The target is alkylmercury lyase from Streptomycetaceae, a member of an enzyme family that cleaves carbon–mercury bonds. The site is built mostly from loops, where leucines, a proline and a cysteine lie among charged side chains.

Target sequence: MEIELWVVPDCPNQQLAEEQLRQALDDAGLPTTGFTTRVIADETEAERSGFTGSPTILINGHDPFAEPDATPSLTCRLYRTPDGLARAPDADLLRHALEDARRS

The binder is an 84-residue minibinder that faces this site with its first and fourth helices.

Starting binder sequence: SPKKLKEFNMFLKAALNLYGLDPKKYGKFFADLAKEAAKIDDKEEIEKIIEKNYPKFLKLGGKISLNNFKFIMHFLIKEAKRLQ

All structures and binding outcomes here are computed predictions, and none has been measured. Each mutant is made from the running best, initially the starting design, and compared with it.

## Mutant 1: p.Met10Ile

If p.Met10Ile were made, binding would probably be compromised. Met10, in the binder's first helix, rests against target Pro12 and Cys76. The mutant cannot be placed reliably on the target, so we can only infer that branched isoleucine fits less well than long, flexible methionine. Met10 stays.

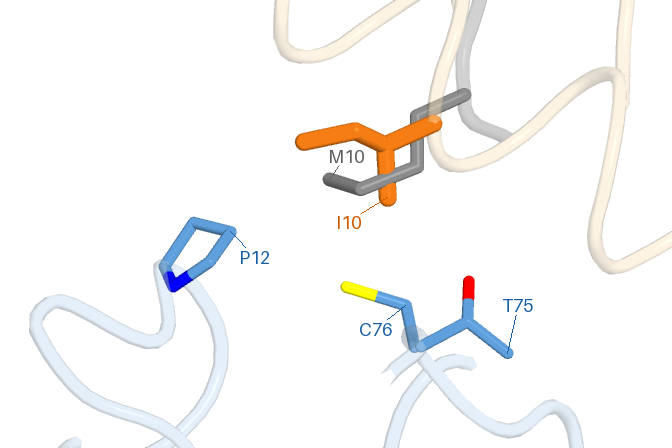
Binder p.Met10Ile near target Pro12, Thr75 and Cys76, with the old side chain gray, the new one orange and target residues blue. In every panel, a dashed line is a polar contact in that particular model; the text follows the consensus of the predictions, so the two can differ.

## Mutant 2: p.Phe71His

Consider p.Phe71His: predicted affinity is raised. Both rings at this fourth-helix position lie against target Gly84, while binder Leu18 gains contact with target Leu78. A smaller, more polar ring may suit the backbone around a glycine, though the local contact does not explain the gain. His71 is carried forward.

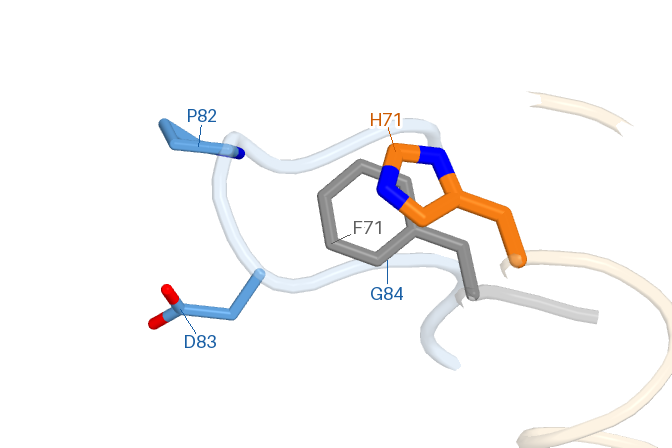
Binder p.Phe71His beside target Pro82, Asp83 and Gly84.

## Mutant 3: p.Phe11Ser and p.Arg82Tyr

The computed verdict on p.Phe11Ser with p.Arg82Tyr is greatly reduced binding. Binder Phe11 fits against target Asn13, Cys76 and Arg87, whereas serine offers only a hydrogen bond to Arg87. Binder Met10 and Ala14 lose packing too. Tyrosine at binder position 82 removes a positive charge near target Arg87 but makes no lasting contact. Lost first-helix packing is a plausible cause, although the substitutions are not separated. Neither is kept.

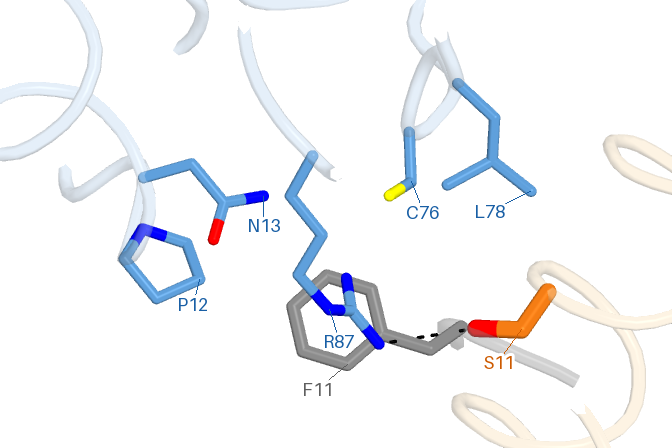
Binder p.Phe11Ser among target Pro12, Asn13, Cys76, Leu78 and Arg87.

## Mutant 4: p.Tyr19Phe and p.Gly20Lys

In models of the complex, the variant with p.Tyr19Phe and p.Gly20Lys binds more favorably than the running best. Without its hydroxyl, the binder's ring keeps target Leu85 and also meets target Arg80. Lys20, in the adjoining binder loop, just reaches the oppositely charged target Asp69, where glycine has no stable partner. Either could help, and both are carried forward.

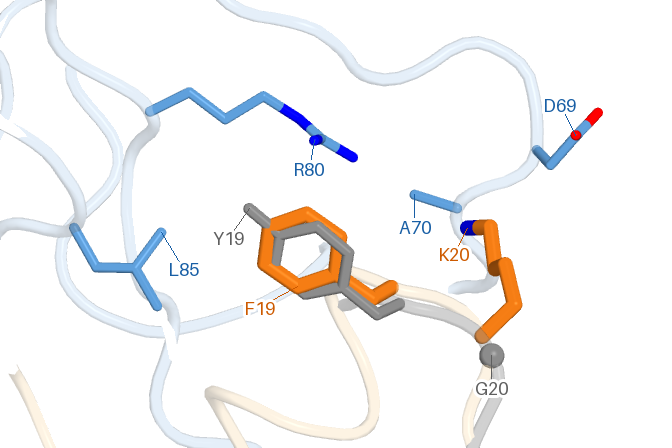
Binder p.Tyr19Phe and p.Gly20Lys with target Asp69, Ala70, Arg80 and Leu85.

## Mutant 5: p.His71Thr and p.Ile72Lys

If p.His71Thr and p.Ile72Lys were made, binding would probably be severely compromised. Binder His71 sits against target Gly84, and binder Ile72 grazes target Leu85. Losing the ring or putting a charge beside leucine could be costly, but there is no trustworthy model of the mutant complex to tell us. Both are dropped.

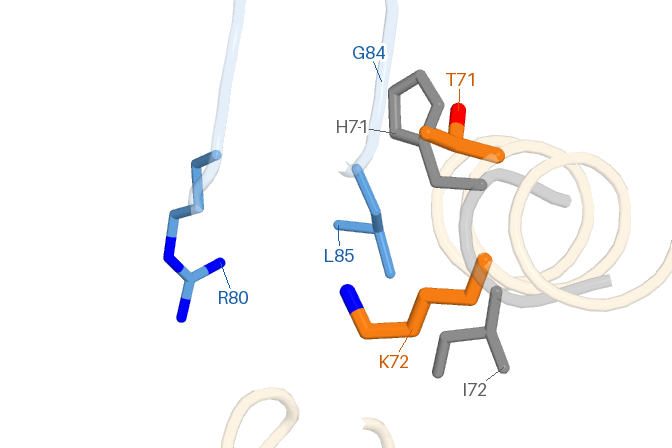
Binder p.His71Thr and p.Ile72Lys, laid onto the earlier design's pose, with target Arg80, Gly84 and Leu85.

## Mutant 6: p.Leu18Ile

Consider p.Leu18Ile: expected affinity is lowered. Binder Leu18 touches target Glu67, Leu78 and Arg80 and makes a backbone hydrogen bond to Arg80. Isoleucine trades Glu67 for target Leu85 and loses that bond, although binder Glu7 and Phe11 gain target Pro12. Branching nearer the backbone may shift how the helix sits. Leu18 stays.

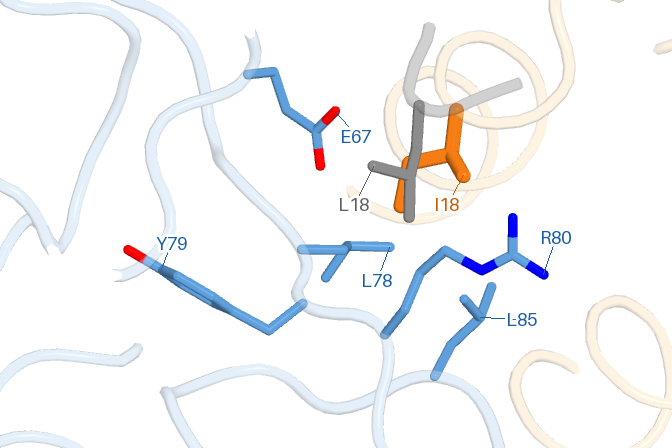
Binder p.Leu18Ile among target Glu67, Leu78, Tyr79, Arg80 and Leu85.

## Mutant 7: p.Arg82Trp

The predicted verdict on p.Arg82Trp is essentially unchanged binding. Binder Arg82 places a positive charge near target Arg87, and tryptophan removes it without finding a steady contact. Like charges repel, but this pair apparently costs little, perhaps because water screens it. Arg82 stays.

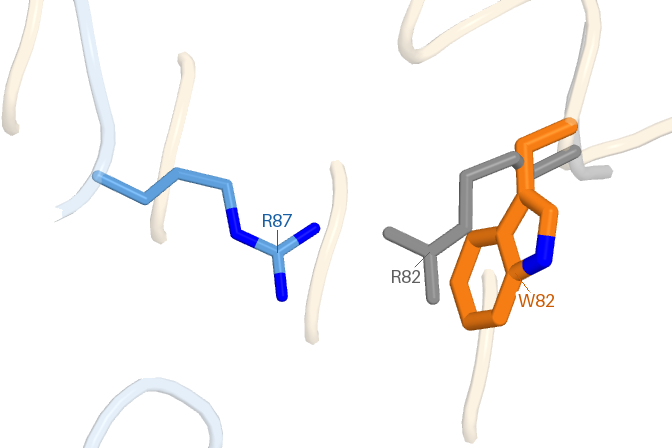
Binder p.Arg82Trp near target Arg87.

## Mutant 8: p.Phe11Trp and p.Ile72Leu

As modelled, the variant with p.Phe11Trp and p.Ile72Leu binds far less favorably than the running best. Binder Phe11 is surrounded by target Asn13, Cys76, Leu78 and Arg87, while binder Ile72 only brushes target Leu85. Tryptophan may be too bulky, but the mutant's placement is uncertain and the new leucine could contribute. Neither is kept.

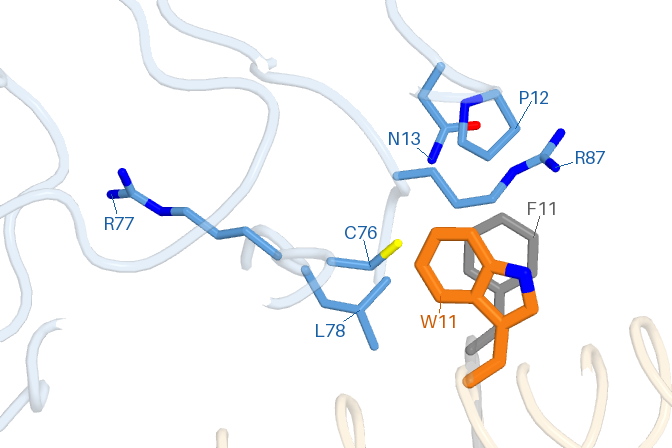
Binder p.Phe11Trp among target Pro12, Asn13, Cys76, Arg77, Leu78 and Arg87.

## Mutant 9: p.Phe11Met

If p.Phe11Met were made, binding would probably be greatly improved. Methionine retains target Asn13, Cys76 and Arg87 and gives up Leu78. Binder Glu7, Leu18 and Arg82 gain packing with target Pro12, Leu85 and Arg87, respectively. Meanwhile, binder Leu18 loses its hydrogen bond to target Arg80, and binder His71 leaves target Gly84. A flexible nonpolar chain may let the interface settle in a way that a rigid ring prevents. Met11 is carried forward.

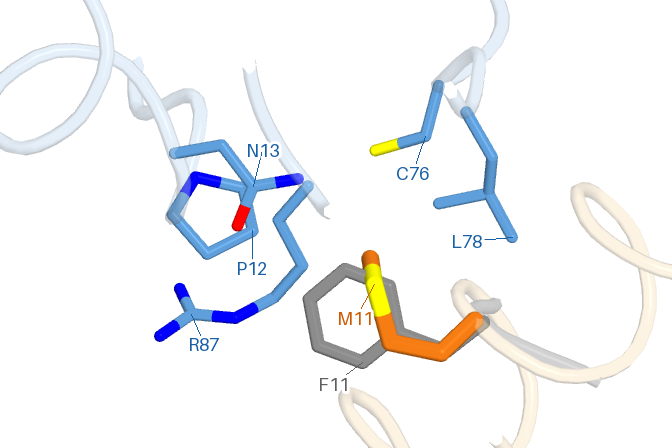
Binder p.Phe11Met among target Pro12, Asn13, Cys76, Leu78 and Arg87.

## Mutant 10: p.Ala15Tyr

Consider p.Ala15Tyr: predicted affinity is sharply lowered. Binder Ala15 makes only glancing contact with target Leu78, and the mutant has no dependable bound arrangement. A light contact need not mean spare room, and the ring probably crowds the interface. Ala15 stays.

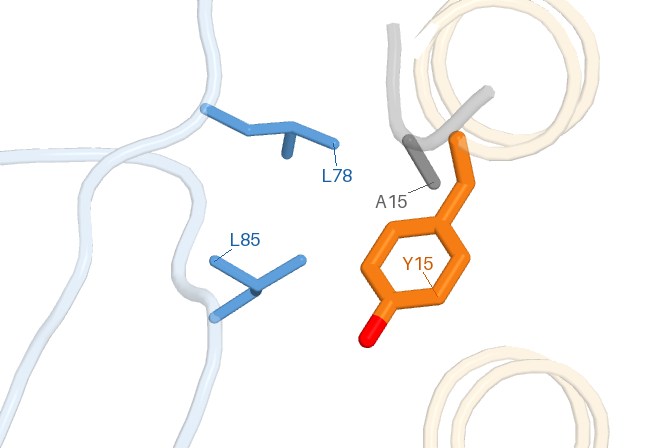
Binder p.Ala15Tyr beside target Leu78 and Leu85.

## Mutant 11: p.Ala15Leu and p.Lys20Trp

The computed verdict on p.Ala15Leu with p.Lys20Trp is greatly reduced binding. Leucine adds bulk near target Leu78, and tryptophan cannot form the salt bridge that binder Lys20 now makes with target Asp69. Either could hurt, and the mutant complex is too uncertain to distinguish them. Both are dropped.

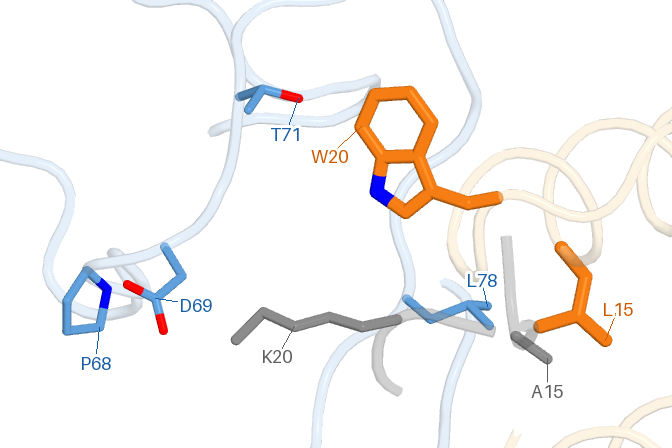
Binder p.Ala15Leu and p.Lys20Trp with target Pro68, Asp69, Thr71 and Leu78.

## Mutant 12: p.His71Asp

In the modelled complex, the p.His71Asp variant binds about as favorably as the running best. Binder His71 now only skims target Leu85, as does aspartate. The position seems peripheral enough to accept a charge. His71 stays.

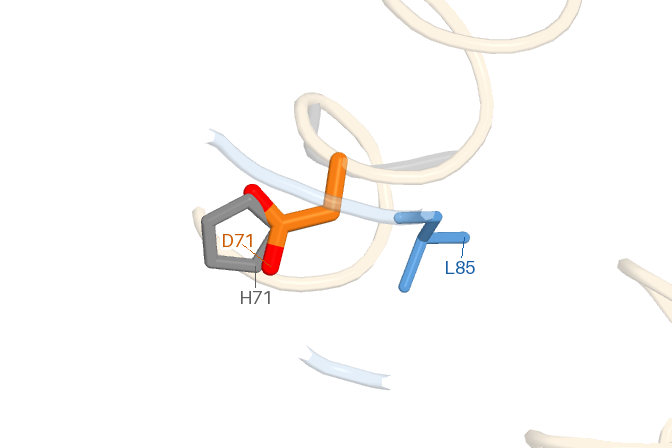
Binder p.His71Asp near target Leu85.

## Mutant 13: p.Phe75Leu

If p.Phe75Leu were made, binding would probably be badly compromised. From the fourth helix, binder Phe75 spans target Leu78, Leu85 and Arg87. Leucine keeps the leucines but misses Arg87, which also loses packing with binder Arg82. Contacts regained by binder Leu18 and His71 do not compensate. Aromatic rings pair well with arginine's flat, charged group, which may explain the preference. Phe75 stays.

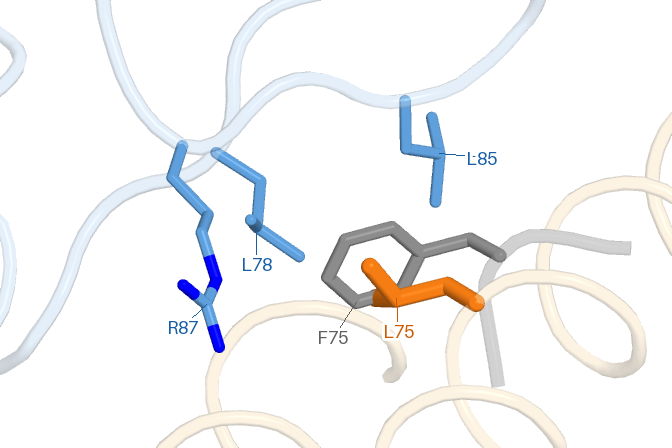
Binder p.Phe75Leu against target Leu78, Leu85 and Arg87.

## Mutant 14: p.Glu7Ser

Consider p.Glu7Ser: relative to the running best, expected affinity is lowered. Binder Glu7 leans on target Pro12, whereas serine holds no stable contact, and packing shifts around binder Leu18 and Arg82. Even a charged side chain can pack through its methylene groups, and serine is probably too short. Glu7 stays.

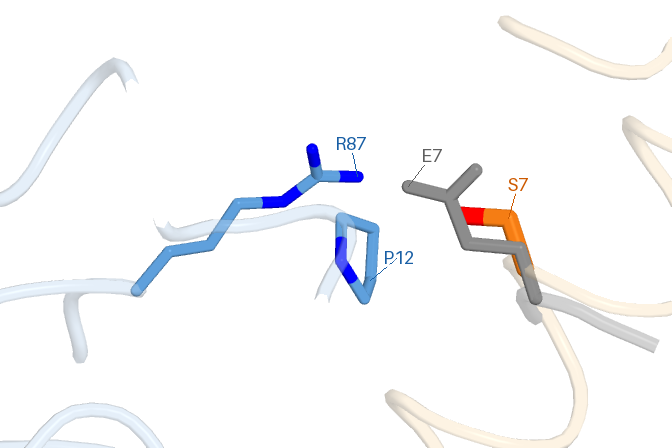
Binder p.Glu7Ser near target Pro12 and Arg87.

## Mutant 15: p.Phe19Tyr and p.His71Asp

The predicted verdict on p.Phe19Tyr with p.His71Asp is roughly unchanged binding. Binder Tyr19 keeps target Leu85 and exchanges packing against target Arg80 for a hydrogen bond. Binder Asp71 again grazes Leu85. Since p.His71Asp alone is about neutral, either ring seems acceptable at position 19. This hints that binder Lys20 matters in mutant 4, though the background differs. The running best stands.

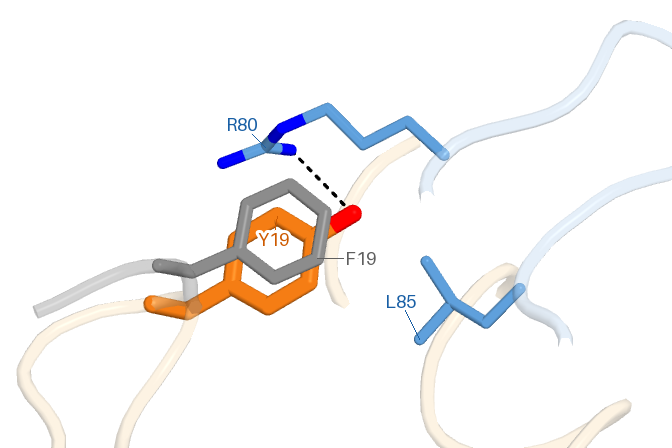
Binder p.Phe19Tyr beside target Arg80 and Leu85.

## Mutant 16: p.Ala15Val

In models of the complex, the p.Ala15Val variant binds less favorably than the running best. Valine presses on target Leu78, which alanine hardly reaches, but binder Leu18 loses target Glu67. Even modest bulk may wedge the helix away, consistent with the larger losses in mutants carrying tyrosine or leucine here. Ala15 stays.

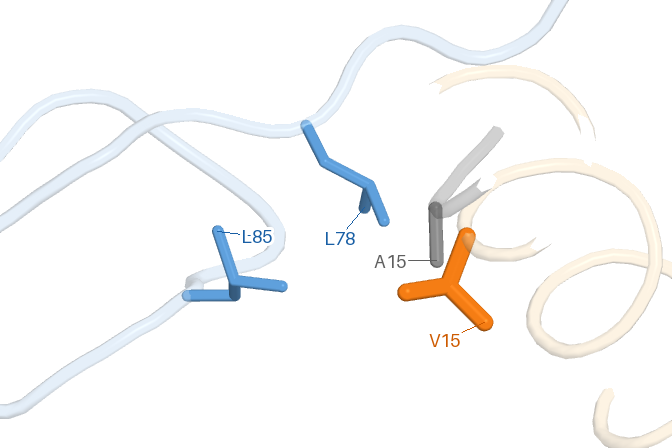
Binder p.Ala15Val beside target Leu78 and Leu85.

## Mutant 17: p.Glu7Tyr and p.Glu79Trp

If p.Glu7Tyr and p.Glu79Trp were made, binding would probably be compromised. Binder Tyr7 keeps target Pro12 and adds a hydrogen bond to target Asp10. Binder Trp79 replaces a salt bridge to target Arg87 with packing, while binder Met11 loses that arginine and binder Leu18 shifts. The lost charge pair may outweigh the gains, but neither substitution is tested alone. Both are dropped.

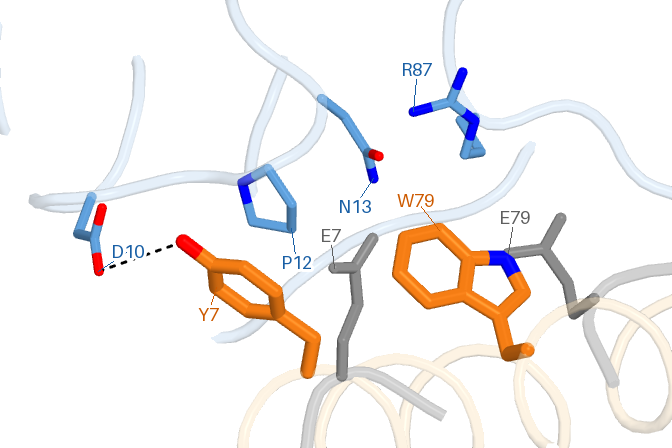
Binder p.Glu79Trp and p.Glu7Tyr with target Asp10, Pro12, Asn13 and Arg87.

## Mutant 18: p.Glu7Met and p.Phe19Pro

Consider p.Glu7Met with p.Phe19Pro: predicted affinity is lowered. Binder Met7 preserves the contact with target Pro12, but binder Pro19 loses the ring's hold on target Arg80 and Leu85. Proline also tends to disrupt helices, making it the likelier, though unproven, cause. Neither is kept.

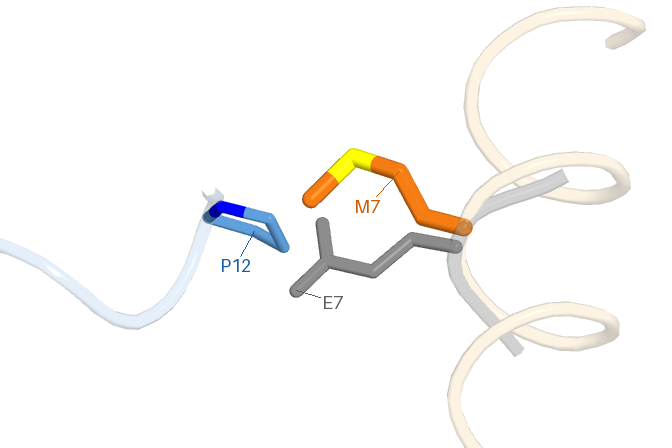
Binder p.Glu7Met beside target Pro12.

## What this target wants

The overall best is mutant 9, which carries p.Phe11Met, p.Tyr19Phe, p.Gly20Lys and p.Phe71His. Its interface is confidently modelled, and it is predicted to bind far better than the starting design.

Final binder sequence: SPKKLKEFNMMLKAALNLFKLDPKKYGKFFADLAKEAAKIDDKEEIEKIIEKNYPKFLKLGGKISLNNFKHIMHFLIKEAKRLQ

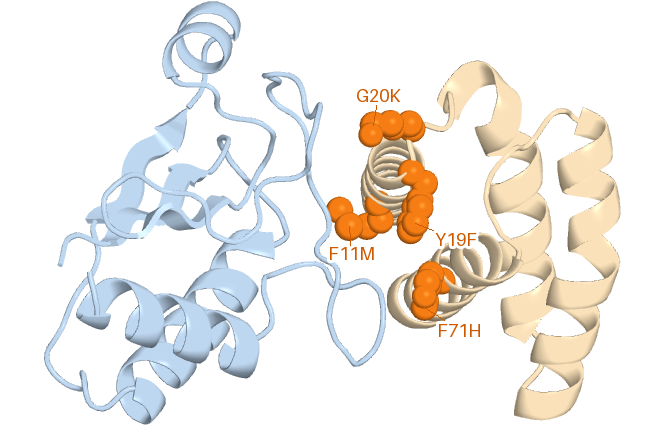
The final complex, with the target pale blue, the binder pale orange and side chains that differ from the start as orange spheres.

Along the binder's first helix, the predictions favor flexible methionines at positions 10 and 11, around target Pro12, Asn13 and Cys76, and a side chain at 7 long enough to reach that proline. Binder Ala14, never varied, lies against target Cys76, Arg77 and Leu78. Further along the binder, they favor small alanine at 15, leucine at 18 and an aromatic ring at 19, probably followed by lysine at 20 to pair with target Asp69.

On the fourth helix, they favor phenylalanine at 75, spanning target Leu78, Leu85 and Arg87, and probably glutamate at 79 to pair with that arginine. Binder positions 71 and 82 appear more tolerant. The predictions argue against added bulk at 15, isoleucine at 10 or 18, serine at 7 and loss of the ring at 75. Less certainly, because these come with other substitutions, they also disfavor serine or tryptophan at 11, proline at 19 and lysine at 72.